# Mutating a minibinder against a Flavobacterium cytochrome c

The target was cytochrome c from an unclassified Flavobacterium.

Target sequence: MNDENYNRGQVIFKRDCAACHSIEMDLISTAPALGGITKRRKKEWLYSYTRNSYKMFIEGDSIAKDLRSQNWGLMSGFPKLSNKDLDAIYYFVEKKYEAKKIKN

Starting binder: QSAAELLRGQIPALDRLRRYLERENGERWLENPDESARGLERFLDRALREAREQGEDPERVQELIDEVRRRRRRVVRAAERSARRARRRRRSS

Modelled complex:
């Protein structure tokens, strides 16, 4: 486990994501559970979506349109997150969920 | 995407979350204050800043913020009821 990357991701997640996405990864909040998302979506898609989901929706991205149809809270844009920030966020998401699956 | 739309979108999502946490997982949700307490205030602060930058009607935006806070308090109370039931069931088991 990369502790520095995990801790960086956790800090950013708590600051920007936890308002809507449960840190438990298997619970909903006002937005979907993120457990397993790193296996379901391409990295490039996740980073673009995290930076500006609205732009992806108006440009016709099929996944973005489908998510909008599911009545979740609307996702804010985070255009200033660097690749290093997003690497850390999704590393945290992945490792948090992996730890939970081992306990099941 | 406007700040008002972001705020308005939270209202039905919070109502769904209230119903979800009333049934289960209230204790787990409460144990994470970044999602059960601090996160909402960060979201509201960001939305308010964006609304001011966008020149939205401050009275309308404040009404939406107040409604989001009211719905959020209902979510907390539902989670607290669920958590109390779970603790009682554990004592009875």
């Amino acid at each position: 486990m990369n502790d520095e990357n995990y801790n960086r991701g956790q800090v950013i997640f708590k600051r920007d994501c936890a308002a809507c996405h449960s840190i438990e990864m298997d619970l909903i909040s006002t937005a979907p559970a993120l457990g397993g998302i790193t296996k379901r979506r391409k990295k490039e898609w996740l980073y673009s979506y995290t930076r500006n989901s609205y732009k992806m929706f108006i440009e016709g991205d099929s996944i973005a349109k489908d998510l909008r149809s599911q009545n979740w809270g609307l996702m804010s844009g985070f255009p200033k997150l660097s690749n290093k920030d997003l690497d850390a966020i999704y590393y945290f998401v992945e490792k948090k969920y992996e730890a939970k699956k081992i306990k099941n | 995407q406007s700040a008002a739309e972001l705020l308005r979108g939270q209202i039905p999502a919070l109502d769904r979350l209230r119903r979800y946490l009333e049934r289960e997982n209230g204790e787990r949700w409460l144990e994470n204050p970044d999602e059960s307490a601090r996160g909402l205030e960060r979201f509201l602060d960001r939305a308010l800043r964006e609304a001011r930058e966008q020149g939205e009607d401050p009275e309308r935006v404040q009404e939406l913020i107040d409604e989001v806070r009211r719905r959020r308090r209902r979510v907390v109370r539902a989670a607290e009821r669920s958590a109390r039931r779970a603790r009682r069931r554990r004592r009875s088991s």

All structures and binding outcomes here were computed, and none was measured experimentally.

## Round 1

Upon p.Gln1Ile/p.Arg16Lys/p.Asp34Met, the complex was predicted to form about as readily, and the baseline stayed. Ile1 still lay against target Tyr54 and Leu74 but could not hydrogen-bond to Arg68. Lys16 traded packing on target Trp72 for a bond to the Gln70 backbone, and Met34 lost the salt bridge to target Lys14. New contacts from binder Gln10 and Trp29 may have compensated.

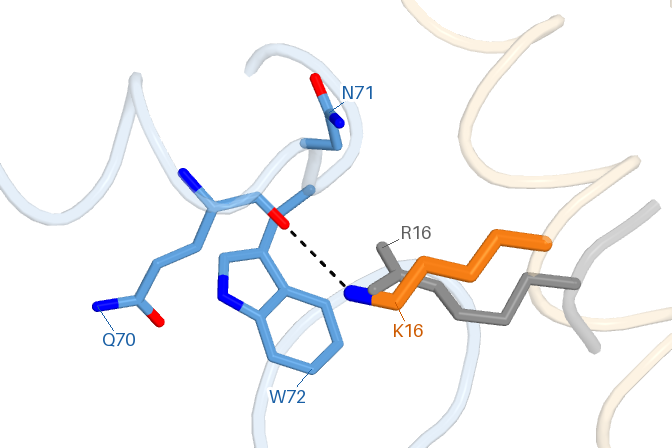
Binder p.Arg16Lys near target Gln70, Asn71 and Trp72, with the old side chain gray, the new one orange and the target's residues blue. Here and below, any dashes link polar atoms that lie close in one sampled model; only those that persist from model to model count as bonds in the text.

## Round 2

As a result of p.Gln1Asn/p.Ala13Lys/p.Arg16Met, predicted affinity decreased. The shorter Asn1 kept target Tyr54 but no longer reached Leu74 or Arg68. In helix 1, Lys13 added a hydrogen bond to the target's Trp72 backbone and Met16 added packing on Ile28, evidently without enough benefit.

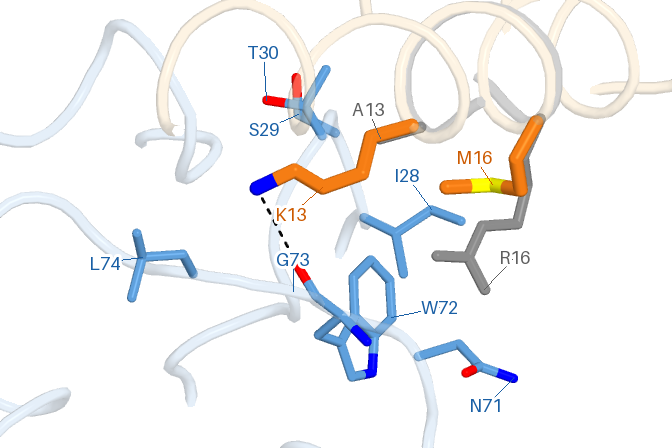
Binder p.Ala13Lys/p.Arg16Met near target Ile28, Thr30 and Trp72.

## Round 3

The combination p.Gln1Arg/p.Arg16Glu/p.Leu17Glu was computed to be strongly destabilizing for binding, leaving no reliable docking to inspect. Arg1 might have been repelled by target Arg68, while Glu17 put a charge where leucine had covered target Ser29.

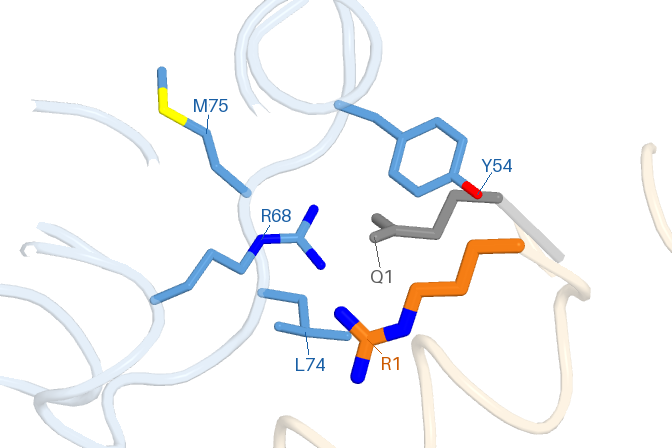
Binder p.Gln1Arg, overlaid on the baseline pose, near target Tyr54, Arg68 and Leu74.

## Round 4

The p.Leu17Met/p.Arg28Met/p.Leu40Thr variant looked like a worse binder than the baseline in the prediction. Met28, in helix 2, still touched target Leu27 but gave up salt bridges to Glu24 and Asp26, probably a greater cost than escaping the like charge of Lys100 could repay. Met17 added contact with target Ile28, and position 40 remained peripheral.

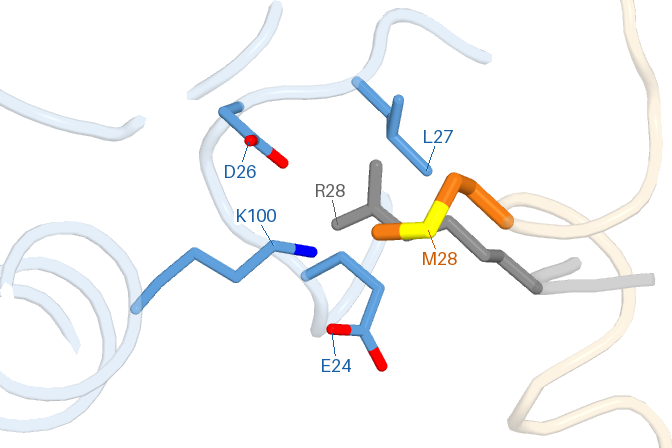
Binder p.Arg28Met near target Glu24, Asp26, Leu27 and Lys100.

## Round 5

The p.Glu5Trp/p.Asn25Lys/p.Arg46Asn variant roughly kept its predicted affinity, without displacing the baseline. Asn46, in helix 3, lost the arginine's salt bridge to target Asp16 and its packing on Phe78. Trp5 settled against target Leu74, perhaps a hydrophobic compensation, while Lys25 maintained contact with Leu27.

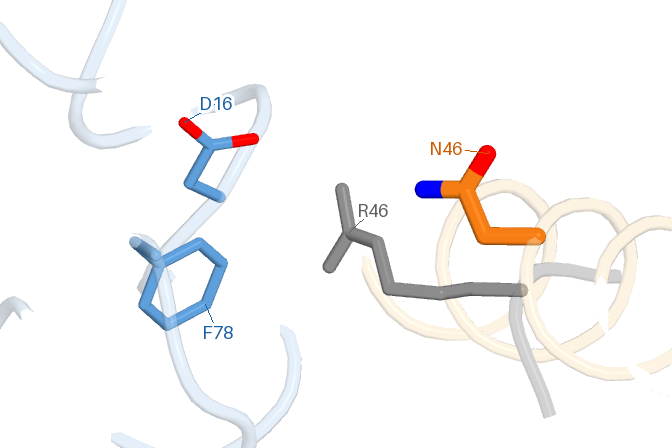
Binder p.Arg46Asn near target Asp16 and Phe78.

## Round 6

Upon p.Gln1Tyr/p.Asn25Met/p.Asp34Glu, the modelled complex formed less readily. Tyr1 reproduced the glutamine's contacts, so the trouble may have lain elsewhere. Met25 left target Leu27, Glu34 left target Lys14, and binder Glu35 shifted toward that lysine, losing its hydrogen bonds to target Ser22 and Ile23.

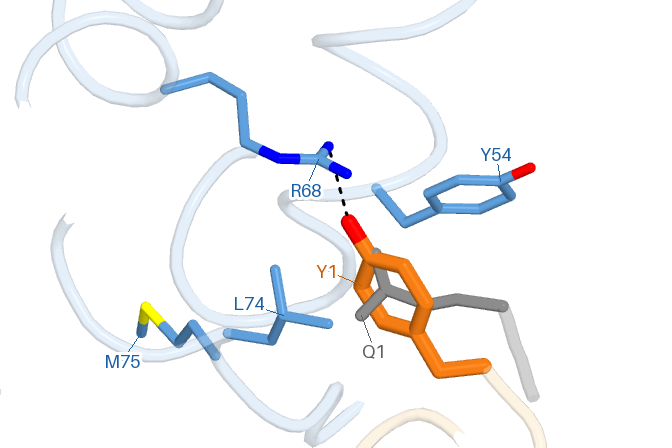
Binder p.Gln1Tyr near target Tyr54, Arg68 and Leu74.

## Round 7

With p.Gln1Met/p.Glu5Lys/p.Ala13Val, predicted affinity fell sharply, and the binder could not be placed with confidence. Branched valine may have crowded target Thr30 where alanine had fitted. Met1 also lacked the amide that had bonded to target Arg68, and Lys5 brought positive charge toward the same region.

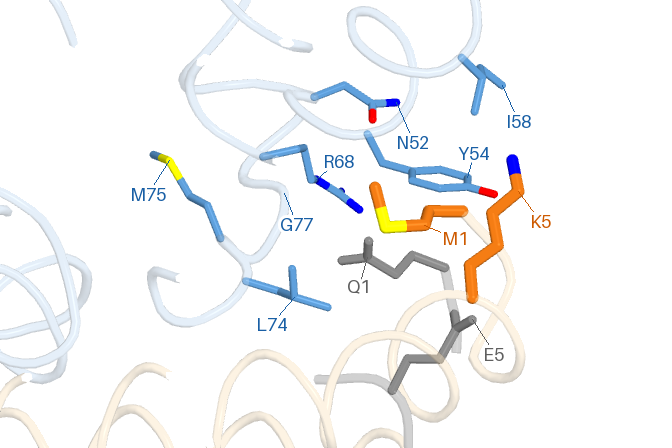
Binder p.Gln1Met/p.Glu5Lys, overlaid on the baseline pose, near target Tyr54, Arg68 and Leu74.

## Round 8

The set p.Arg16Asn/p.Asn32Ser/p.Glu35Asp was predicted to stabilize binding and became the baseline. Asp35 left target Ser22 and Ile23 and took over the Lys14 salt bridge from binder Asp34. Asn16 withdrew from target Trp72, and Ser32 only grazed the Ser22 to Glu24 stretch.

Binder Arg28 lost target Glu24 and Leu27, but binder Leu6, Gln10 and Trp29 gained packing on target Ser76, Gly73 and Leu27, respectively. The shorter side chains may have let the binder seat better, although none was tested alone.

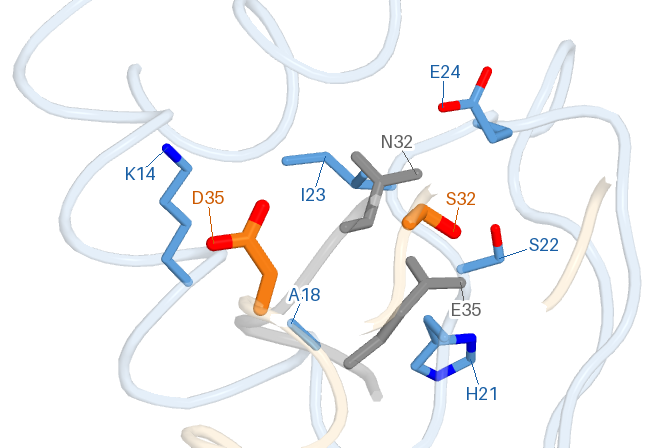
Binder p.Asn32Ser/p.Glu35Asp near target Lys14, Ser22, Ile23 and Glu24.

## Round 9

The p.Gln1Trp/p.Asn25Tyr/p.Ser36Met variant looked much worse than the new baseline in the model. Trp1 spread from target Tyr54 onto Phe57 and Leu74, and Met36 remained marginal. Tyr25, like the earlier methionine, lost target Leu27, as did binder Trp29. Extra aromatic packing at the N-terminus did not rescue the combination.

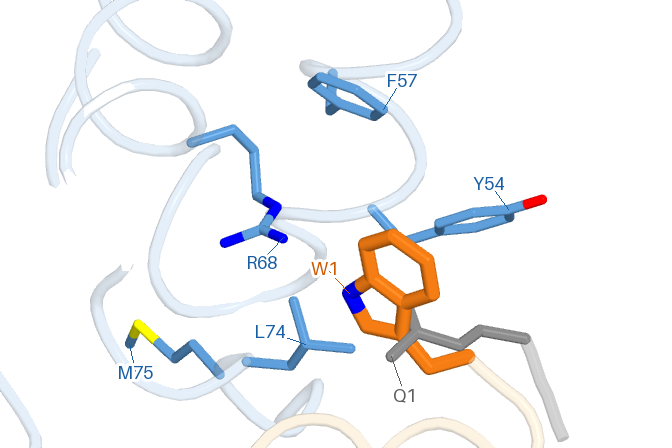
Binder p.Gln1Trp near target Tyr54, Phe57 and Leu74.

## Round 10

The p.Gln10Arg/p.Tyr20Arg/p.Asp45His variant lost much of its predicted affinity and had no dependable binding mode. Gln10 had fitted against target Gly73 and bonded to the Leu74 backbone, a site possibly too tight for arginine. Arg20 replaced an aromatic ring that had covered target Ile28. Asp45 had made no lasting contact.

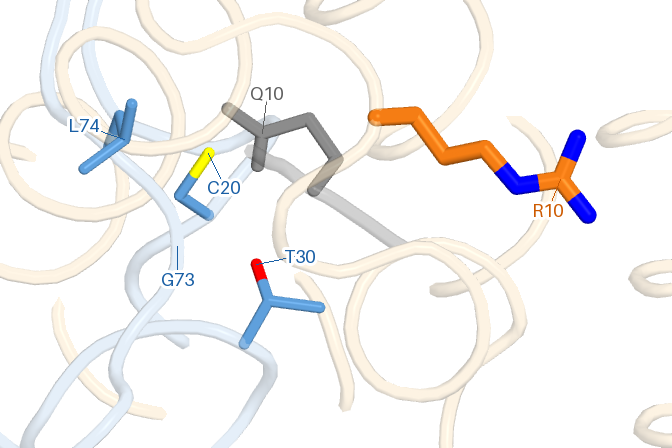
Binder p.Gln10Arg, overlaid on the baseline pose, near target Thr30, Gly73 and Leu74.

## Round 11

Upon p.Glu5Gln/p.Leu14Phe/p.Asn16Gln, the complex was predicted to form far less readily, with no trustworthy arrangement. Binder positions 5 and 16 had hardly touched the target. That pointed, tentatively, to Phe14, whose rigid ring may have suited target Thr30 less well than leucine.

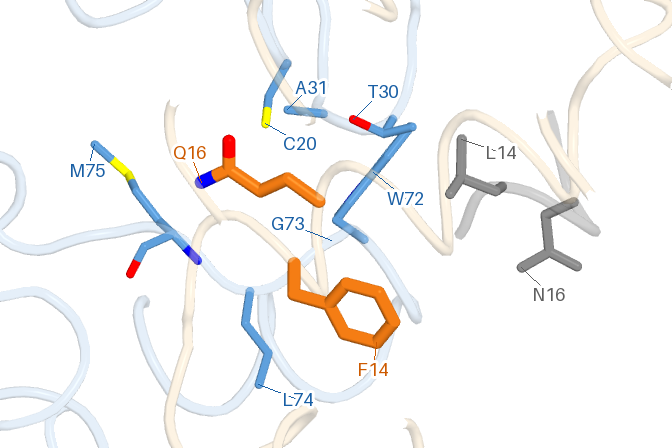
Binder p.Leu14Phe/p.Asn16Gln, overlaid on the baseline pose, near target Thr30 and Trp72.

## Round 12

As a result of p.Ala13Pro/p.Leu14Phe/p.Leu17Met, computed affinity dropped steeply. The new residues kept their predecessors' partners, including target Ser29 and Thr30, and Pro13 added Gly73. Proline lacks a backbone amide hydrogen, however, and may have distorted helix 1. Binder Leu6 lost target Ser76, and binder Trp29 lost its hydrogen bond to target Ser29.

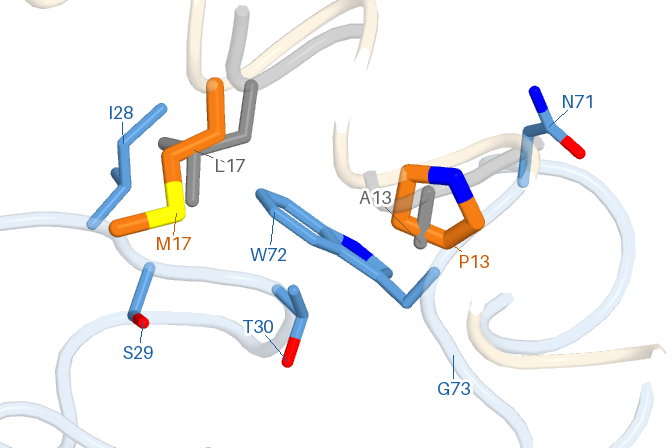
Binder p.Ala13Pro/p.Leu17Met near target Ser29, Thr30, Trp72 and Gly73.

## Round 13

The combination p.Gln1Tyr/p.Glu5Lys/p.Ser36His was computed to destabilize binding. Tyr1 gained target Leu74 and a hydrogen bond to Arg68, but Lys5, while touching Leu74, sat close to that same arginine, a likely repulsion. His36 only brushed target Ala18, and binder Gln10 moved from target Gly73 and Leu74 to Thr30.

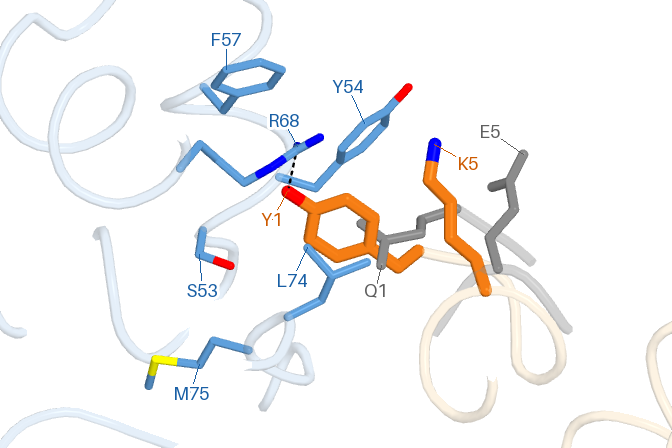
Binder p.Gln1Tyr/p.Glu5Lys near target Tyr54, Arg68 and Leu74.

## Round 14

The p.Leu6Val/p.Ala13Leu/p.Leu17Lys variant looked far worse than the baseline, and the prediction yielded no convincing complex. All these mutations altered the contact face of helix 1. Val6 plausibly fell short of target Leu74 and Ser76, Leu13 added bulk against Thr30 and Trp72, and Lys17 brought charge to the packing site on Ser29.

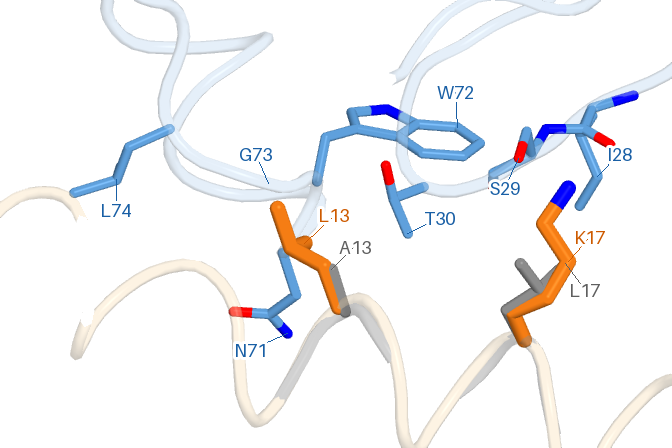
Binder p.Ala13Leu/p.Leu17Lys, overlaid on the baseline pose, near target Ser29, Thr30 and Trp72.

## Round 15

The p.Arg28Phe/p.Asp35Glu/p.Arg42Lys variant suffered a large loss of predicted affinity. Phe28 exchanged the salt bridge to target Asp26 for packing on Leu27, while binder Asn25 and Trp29 lost that leucine. Glu35 retained its bridge to target Lys14, and Lys42 kept target Arg15 but lost the Lys14 backbone bond. As in round 4, removing Arg28's charge was a plausible contributor.

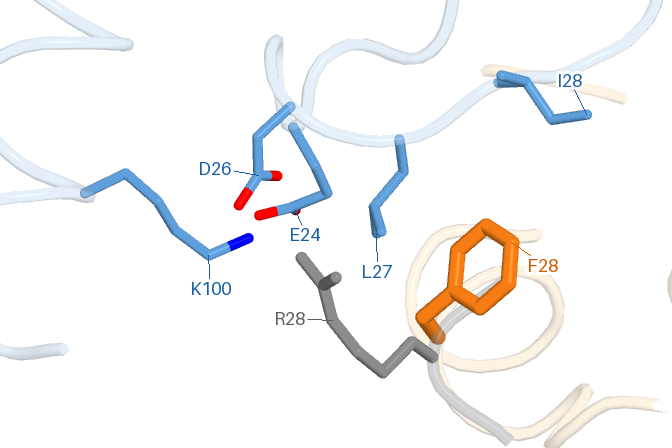
Binder p.Arg28Phe near target Asp26, Leu27 and Lys100.

## Round 16

Upon p.Gln10Glu/p.Arg42Tyr/p.Ala47Met, the modelled complex formed more readily, and this variant became the baseline. Glu10 left target Gly73 and Leu74 to pack on and hydrogen-bond with Thr30, whose hydroxyl is a natural partner for a carboxylate. Tyr42 lost the bond to the target's Lys14 backbone but stayed on Arg15, where a neutral ring may be preferable to another positive charge. Met47 made no persistent contact.

Elsewhere, binder Asn16 bonded to the target's Asn71 backbone, binder Phe43 reached target Ala19, and binder Arg28 regained Leu27 as Trp29 disengaged. The gain could not be assigned to one mutation.

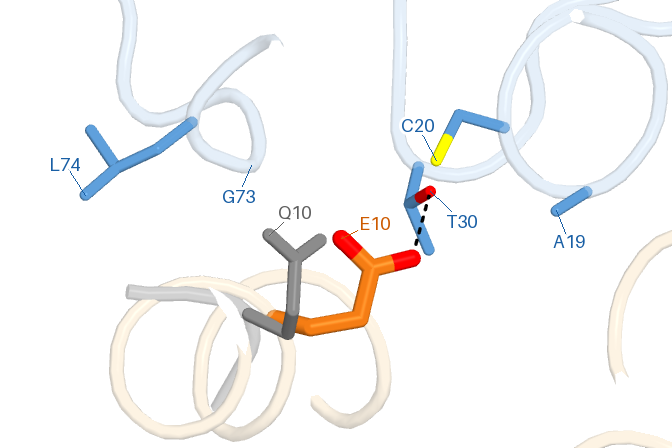
Binder p.Gln10Glu near target Thr30, Gly73 and Leu74.

## Round 17

With p.Glu10Gln/p.Ala13Lys/p.Arg46Gln, predicted affinity decreased greatly. Gln10 lost the hydrogen bond to target Thr30, and Gln46 lost one to Ser76 along with most of the Phe78 contact. Lys13 bonded to the target's Leu74 backbone, but binder Gln1, Leu6 and Asn16 all shed contacts. Earlier baselines had carried Gln10, and round 5 had tolerated losing Arg46, so crowding by Lys13 was a reasonable suspect.

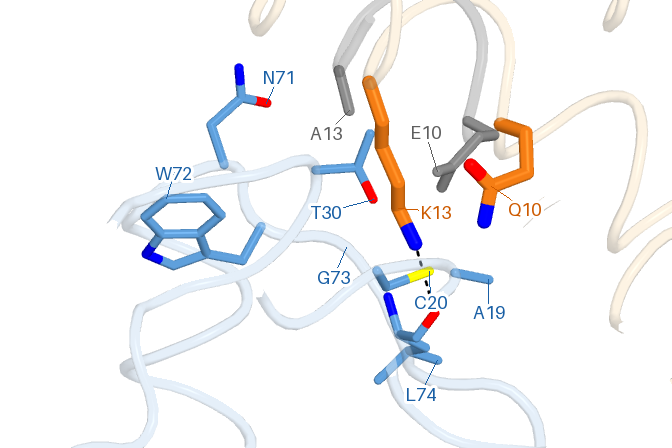
Binder p.Glu10Gln/p.Ala13Lys near target Thr30 and Leu74.

## Round 18

The set p.Glu24Val/p.Ala51Gly/p.Val68Thr was predicted to be severely destabilizing for binding, and the docking became uncertain. None of these binder residues had consistently touched the target, so contacts offered no explanation. Changes to a loop, helix 3 and helix 4 may instead have disturbed the binder's fold.

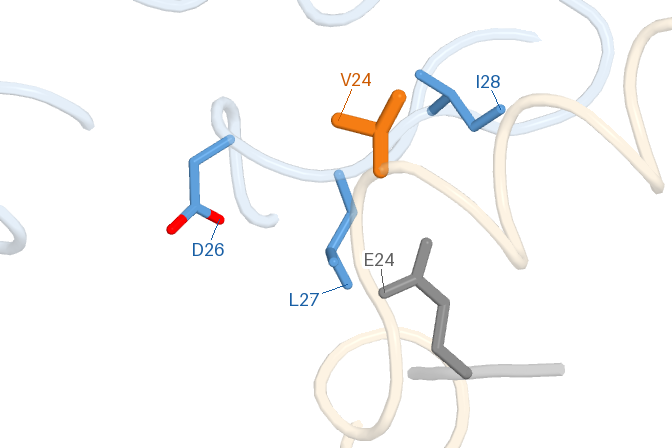
Binder p.Glu24Val, overlaid on the baseline pose, near target Asp26, Leu27 and Ile28.

## Round 19

The p.Gln1Leu/p.Leu17Tyr/p.Tyr20Val variant looked like a weaker binder than the baseline in the prediction. Leu1 exchanged the hydrogen bond to target Arg68 for packing on Leu74. Val20 lost target Ile28, presumably through shorter reach, although Tyr17 picked it up. Binder Asn16 and Asn25 also let go of target Asn71 and Leu27.

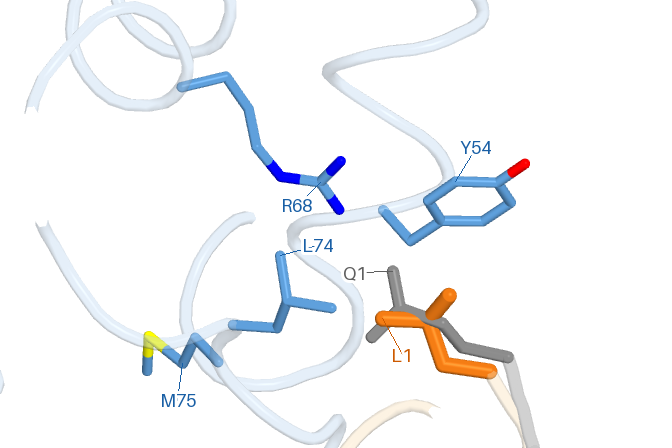
Binder p.Gln1Leu near target Tyr54, Arg68 and Leu74.

## The final design and the target's preferences

The best design came from round 16 and carried p.Gln10Glu/p.Arg16Asn/p.Asn32Ser/p.Glu35Asp/p.Arg42Tyr/p.Ala47Met. It was predicted to bind better than the starting design, through a confidently modelled interface.

Final binder: QSAAELLRGEIPALDNLRRYLERENGERWLESPDDSARGLEYFLDRMLREAREQGEDPERVQELIDEVRRRRRRVVRAAERSARRARRRRRSS

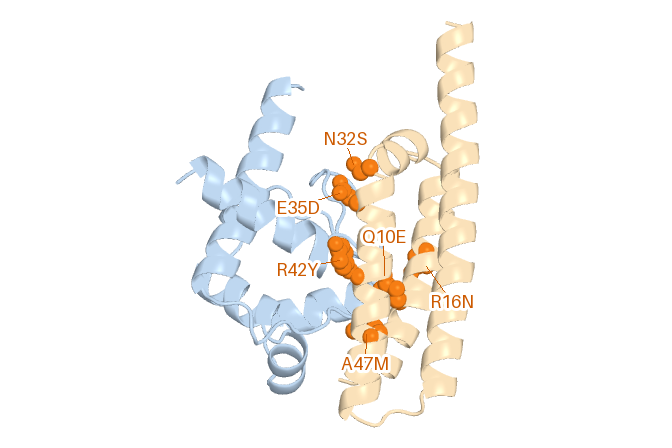
The whole final complex, with the target pale blue, the binder pale orange and side chains that differ from the start as orange spheres.

Because mutations always came in groups, preferences at single positions remained inferences. The predictions favored a closely fitted helix 1: binder Leu6 on target Leu74 and Ser76, small Ala13 and aliphatic Leu14 on Thr30, Leu17 on Ser29, and aromatic Tyr20 on Ile28. Every variant that altered one of these fared worse. Polar residues complemented them, with binder Glu10 bonding to target Thr30, Asn16 to the Asn71 backbone, and Gln1 to Arg68 while resting on Tyr54.

Beyond that helix, the predictions favored matching the target's charges, with binder Arg28 at target Asp26 and binder Asp35 at target Lys14. Binder Asn25 and Ser32 met target Leu27 and Glu24. Aromatic Tyr42 and Phe43 covered target Arg15 and Ala19, while binder Arg46, replaceable in one combination, engaged target Ser76 and Phe78.

The predictions argued against bulk or proline at binder position 13, phenylalanine at 14, charge at 17, hydrophobic replacements at 25 or 28, and positive charge near target Arg68. Extra packing at position 1 never came with an improvement, and even residues away from the interface could not be assumed free to change.